Scientist: How does a small helical binder cover a greasy patch that is ringed with charges? That is the problem posed by this site on an antiterminator Q family protein from Photorhabdus.

The target sequence, possibly a single domain, is MSSLTQEQEIWLQACLNKWGAWVYTERIEKRKNNIIAEYMGKVKPPGYSSREKCNDDEGLLINAVINLLKLVDETAFHLIVARYAFCLSDNKIASGYRVKVKPRIMPTRAGQSDYRKPSYRTCLREVKSIFKRAEFFIYQHVNNELQKIENKSVDKKCVIRSLTDLE

The starting binder is SKEALQAQYDEASADRNFFSAFLDMVLIEIELKEQSDDADDPEVKEFIALAKKLAALLKQDIKQLEEEMKALQEMLNQ

In silico complex, binder last:
């Protein structure tokens, strides 16, 4: 029982998309380095610069939770960054995941066992499962942080309101 | 002031954490391109060389940010 409701999922994914745009535009492109600019021109999805982003306080809050994720599940952290900062497709993410996964004992169609890398299809299923757990983790901790802010400061409530507003 | 130092620390920490994540993604992209069917294509080789230069730059930036954060933390602890 580690799943979000559809409404919670939509809200969280919107928050992560805003975080990803904020991190991508505020931290990397602001640096104004020729190597970075050339790389970004080759990998940045079309229309990326028009993405809605959160403000700095919202970004720092979400980023702190994502750093907690990195500490407990580095693979999940990389997938979150790939999905929400770099806007990679599930197929591209699964391909990258498969590059890093090690061979293991896998069943064959004939009922045998084989020592091999999981198939691409298996990697895609695993990636989707990791996203569900990661997003559940992030949701719980973002809510915890928002509740702490609500209890401490009116000014912080005003800044964070856009993240808590599902309407 | 401690408020100004904390803001500088938080900014450096945000940069360091994102640059670390960005570096990891650059390294994964290099691995994907090196294992692709078109790895011998001159355009792919040129991309890999660019990505490796970026990875080296990010590693240096991360190291500098970590040193800056350490210095700021020491000032905050006074």

Colleague: The binder lays two helices across hydrophobic target residues such as I28, Y39, V81 and F86, with the target's R27, R31 and K92 around them. Every structure and binding effect here is a model's prediction, not an experimental finding.

Scientist: Binder L32, in the first helix, rests on target V99. Would L32Y hurt binding?

Colleague: No, likely no real effect, so L32 stays. The tyrosine leaves V99 and only grazes target A82 and G96, which suggests this particular contact is dispensable.

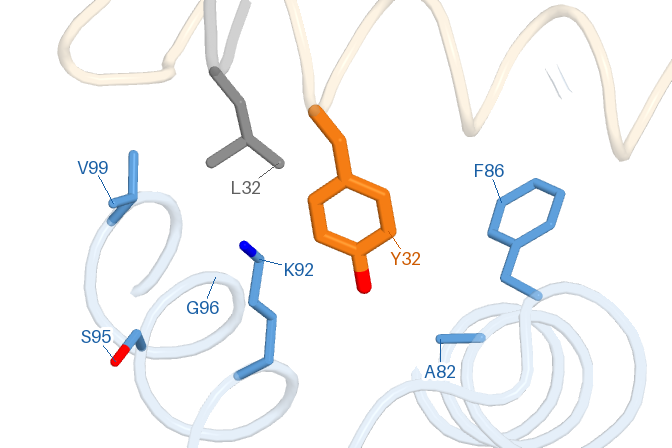
L32Y near target A82, G96 and V99, with the old side chain gray, the new one orange and target residues blue. Only one of the repeated predictions is pictured each time, with dashes for its possible hydrogen bonds; a bond that most other predictions lack is treated as absent in the text.

Scientist: On the same helix, D24 just brushes target K70 and H78. With D24E, would the binder hold more firmly?

Colleague: Yes, far more firmly by prediction, making this the best design so far. E24 lies against target H78 and forms a salt bridge with K100, while binder F18 picks up target F86. The extra methylene probably lets the same negative charge reach a partner.

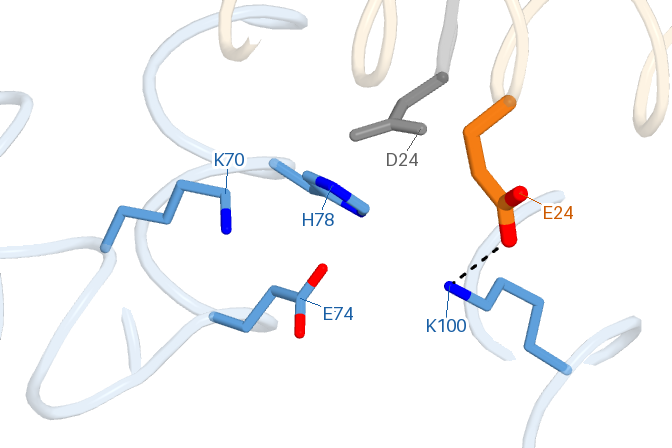
D24E with target K70, H78 and K100.

Scientist: Binder F22 sits against target I28, M40 and F86, and L32 against V99. Are F22L and L32Q together likely to make it stickier?

Colleague: No, likely less sticky, so both are dropped. L22 keeps target F86 and gains I36 but loses I28 and M40. Q32 keeps V99 and hydrogen-bonds to the target's S95 backbone. Leucine may underfill the ring's space, but this step cannot separate the two mutations.

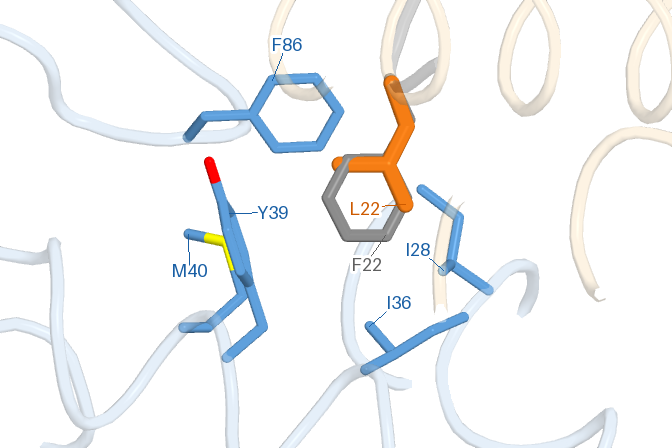
F22L with target I28, I36, M40 and F86.

Scientist: Binder E24 touches target H78 and pairs with K100. Would E24Q weaken the hold?

Colleague: Yes, it's predicted to, and E24 stays. The binder shifts, with Q24 now hydrogen-bonding to target N67 and touching F77. Glutamine has glutamate's length without its charge, and aspartate has the charge without the length, so this position seems to need both.

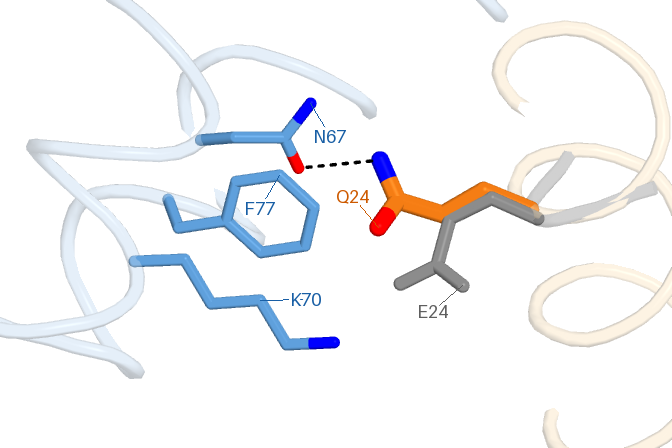
E24Q with target N67, K70 and F77, the old binder overlaid on the new pose.

Scientist: Binder F22 still meets target I28, M40 and F86. Would F22R give a firmer grip?

Colleague: No, the predicted grip is far weaker, and F22 stays. The binder moves, and R22 finds target E29 and the T25 backbone, keeping only M40 of the old partners. A charged group probably cannot settle in the ring's hydrophobic place, and the new salt bridge doesn't compensate.

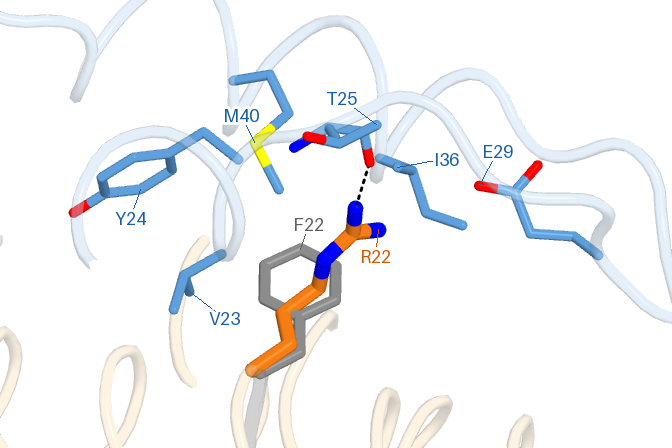
F22R with target T25, E29 and M40, the old binder overlaid on the new pose.

Scientist: Binder F19 leans on target I28 and R31, and L50, in the second helix, on E38, Y39 and K42. Is F19D with L50Y likely to be stickier?

Colleague: No, likely less sticky, so neither is kept. D19 forms salt bridges with target R31 and K32, and Y50 adds hydrogen bonds to E38 and the I35 backbone. However, binder L54 loses target I36. Exposed polar bonds compete with water and may not repay lost packing, though either mutation could be responsible.

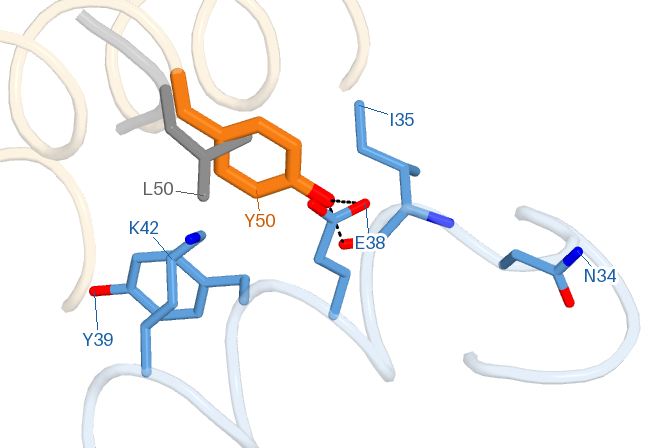
L50Y with target I35, E38, Y39 and K42.

Scientist: Binder F18 nestles among target V23, I28, V81, A85 and F86. Would F18K hurt?

Colleague: Yes, it's predicted to hurt badly, and F18 stays. The binder repositions, and K18 leaves that whole cluster to touch target W22 and pair with D56. Burying lysine's charge is costly, so the ring looks like an anchor for the original arrangement.

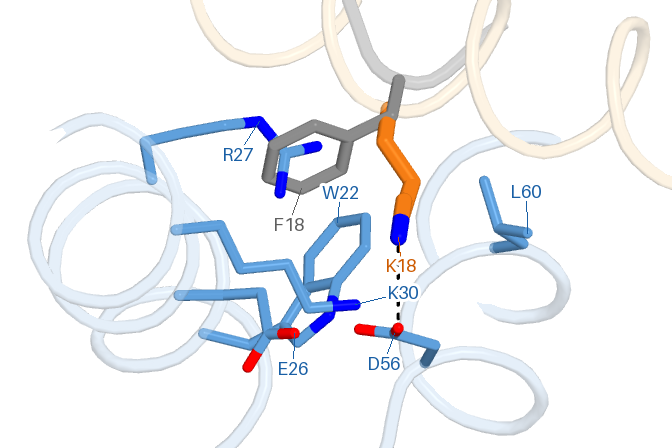
F18K with target W22 and D56, the old binder overlaid on the new pose.

Scientist: Binder A14 grazes target N63 and N67, while F47 in the second helix covers Y39, K42 and V43. With A14G and F47Y, would it hold more firmly?

Colleague: Yes, more firmly in the model, and both join E24 in the best design so far. G14 only brushes target N67, and Y47 keeps the same partners. Binder F18 gains target R27, while F19 comes off I28 and R31. These contacts don't explain the gain, and neither mutation can take the credit alone.

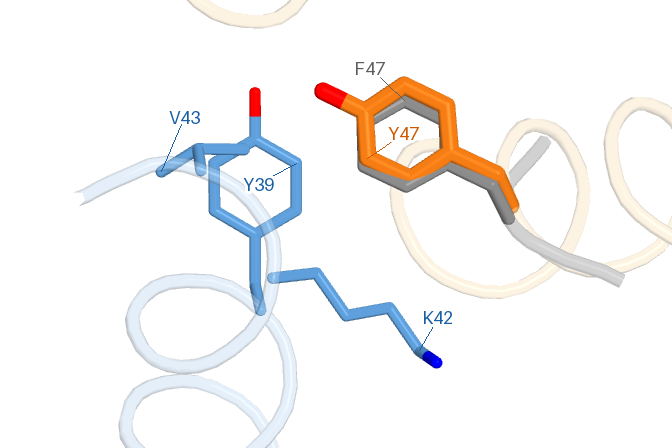
F47Y with target Y39, K42 and V43.

Scientist: Binder D15 forms a salt bridge with target R27, and L54 lies on I35, I36 and Y39. Are D15K and L54K likely to make it stickier?

Colleague: No, likely much less sticky, so both are discarded. K15 puts a positive charge beside target R27, and K54 abandons the leucine's partners, scarcely reaching M40. Binder Y47 also loses target Y39. Repulsion and lost hydrophobic packing are both plausible causes.

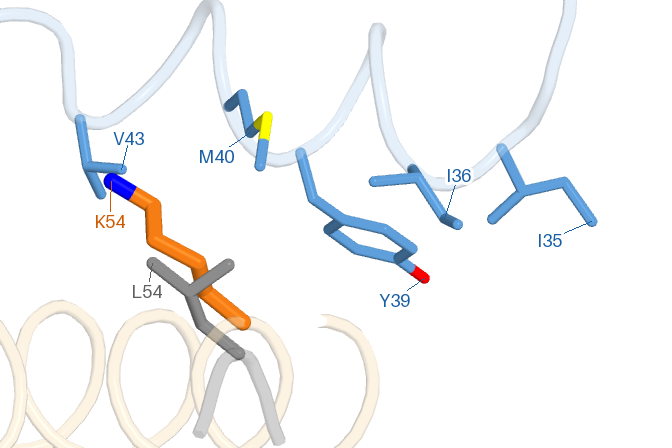
L54K with target I35, I36, Y39 and M40.

Scientist: Binder S13, in the first helix, has no lasting contact with the target. Would S13M harm binding?

Colleague: No, the prediction hardly moves, and S13 stays. Methionine finds no partner either, so its hydrophobic bulk presumably has nothing to cover.

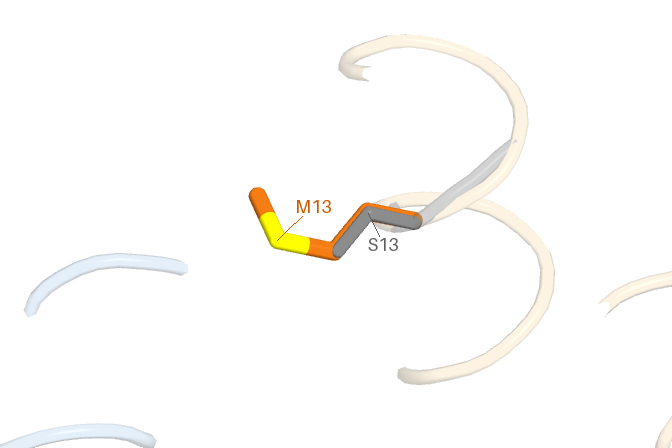
S13M, with no target residue close enough to draw.

Scientist: Binder E74, late in the second helix, is also clear of the target. Would E74A tighten the hold?

Colleague: No, it's expected to hold about as firmly as before, so E74 remains. Alanine makes no contact, and the lost charge is probably too remote to matter.

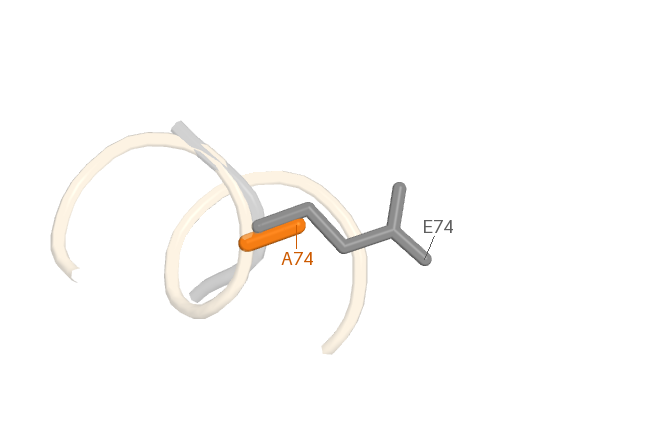
E74A, with no target residue close enough to draw.

Scientist: Binder A21 fits against target F77 and V81, and L50 against E38, Y39 and K42. Is A21S with L50I likely to be stickier?

Colleague: No, likely less sticky, and neither goes forward. Both keep their partners, and S21 adds a hydrogen bond to target H78, but binder E46 now approaches the like-charged target E38. That repulsion may contribute, as may the weaker helix preference of both new residues.

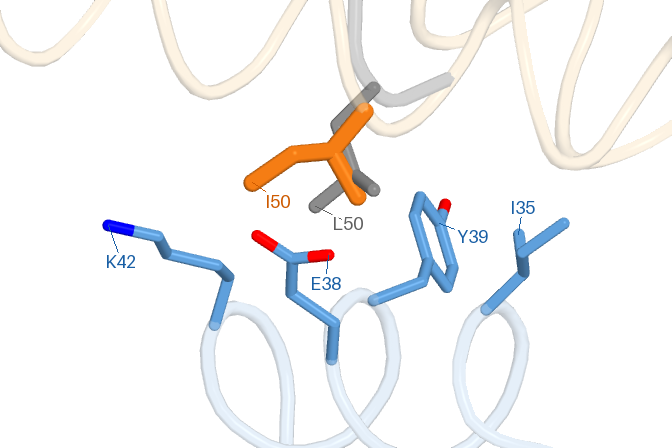
L50I with target E38, Y39 and K42.

Scientist: The binder's own I28, in the first helix, touches target G96, V99 and K100. Would I28F hurt?

Colleague: Yes, it's predicted to, so isoleucine stays. The ring keeps only target V99. Although larger, it seems to fit this surface less well than the compact, branched side chain.

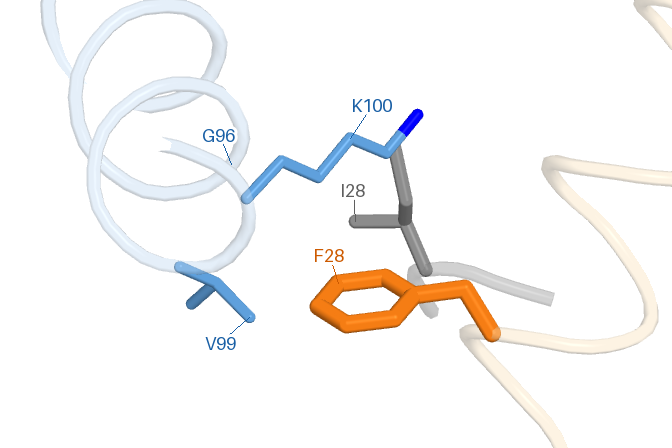
Binder I28F with target G96, V99 and K100.

Scientist: Binder L32 still rests on target V99. With L32V, would the grip be firmer?

Colleague: No, far less firm by prediction, and L32 remains. Valine hardly reaches target V99, and binder F18 loses target R27. Tyrosine gives up V99 at no apparent cost, though, so that loss alone is a poor explanation. Valine's branching next to the backbone may suit the helix badly.

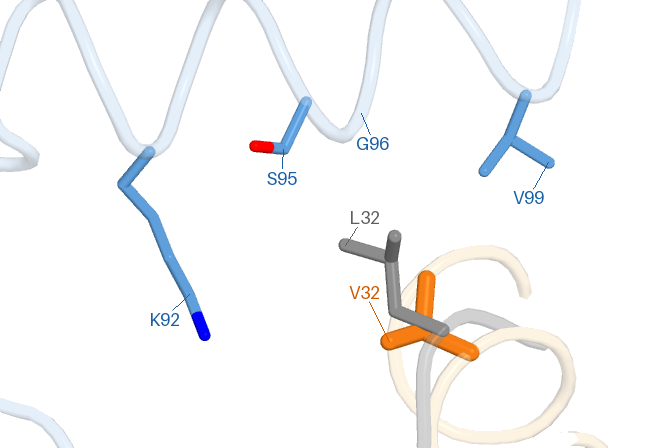
L32V with target S95, G96 and V99.

Scientist: Binder D15 still pairs with target R27. Is D15S alone likely to make it stickier?

Colleague: No, likely unchanged, so D15 stays. Serine hydrogen-bonds to target R27, and binder E11 supplies a salt bridge to it, which may make up for the aspartate. A negative charge at position 15 appears optional.

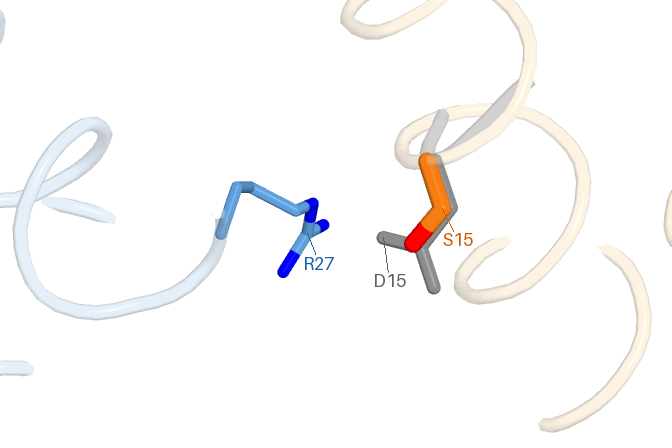
D15S with target R27.

Scientist: Take D15S, replacing that R27 partner, together with M25I, where the binder's methionine lies on target F86 and L88. Would the pair hurt?

Colleague: No, likely no real effect, and the best design so far stands. S15 again hydrogen-bonds to target R27, while I25 keeps F86 and L88 and adds A82. Since D15S alone changes little, isoleucine seems a fair hydrophobic substitute.

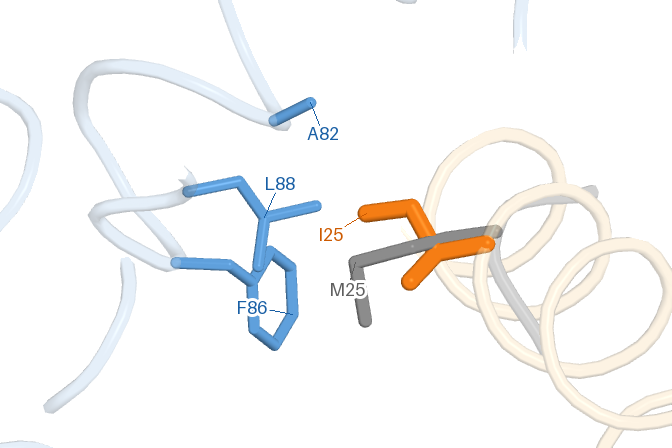
M25I with target A82, F86 and L88.

Scientist: Binder A21 sits against target F77 and V81. Would A21V give a firmer hold?

Colleague: No, the modelled hold is weaker, so A21 stays. Valine adds target H78, but binder N17 loses its hydrogen bond to target N67. The extra bulk may nudge the helix out of place. The pair containing A21S also loses ground, consistent with a preference for alanine.

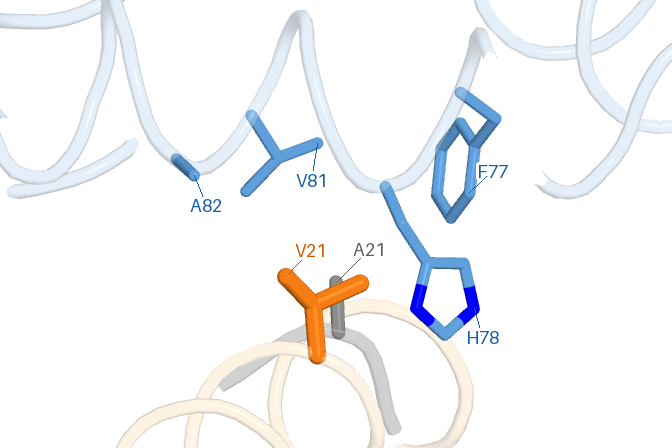
A21V with target F77, H78 and V81.

Scientist: Which design comes out best overall?

Colleague: The one with A14G, D24E and F47Y. It is predicted to bind far better than the start, with a confidently modelled interface.

Its sequence is SKEALQAQYDEASGDRNFFSAFLEMVLIEIELKEQSDDADDPEVKEYIALAKKLAALLKQDIKQLEEEMKALQEMLNQ

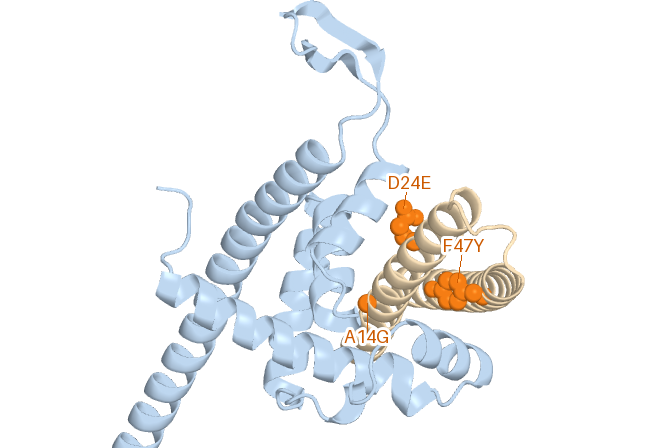
The whole final complex, with the target pale blue, the binder pale orange and side chains that differ from the start as orange spheres.

Scientist: So what does this target want from a binder?

Colleague: The predictions favor aromatic rings at binder positions 18 and 22, against the patch around target I28 and F86. They favor glutamate at 24, long enough and charged to pair with target K100. Nearby, the binder does well with a small alanine at 21, methionine or isoleucine at 25, isoleucine at 28 and leucine at 32. On the second helix, Y47, L50 and L54 cover target Y39 and its neighbors, though the evidence there comes from paired mutations, and Y47 is favored only alongside G14. Binder position 15 accepts aspartate or serine beside target R27, while 13 and 74 seem to matter little.

The predictions argue against charges in the hydrophobic center, valine at binder 21 or 32, and phenylalanine at 28. A new salt bridge or hydrogen bond is not expected to help when it costs the packing around it.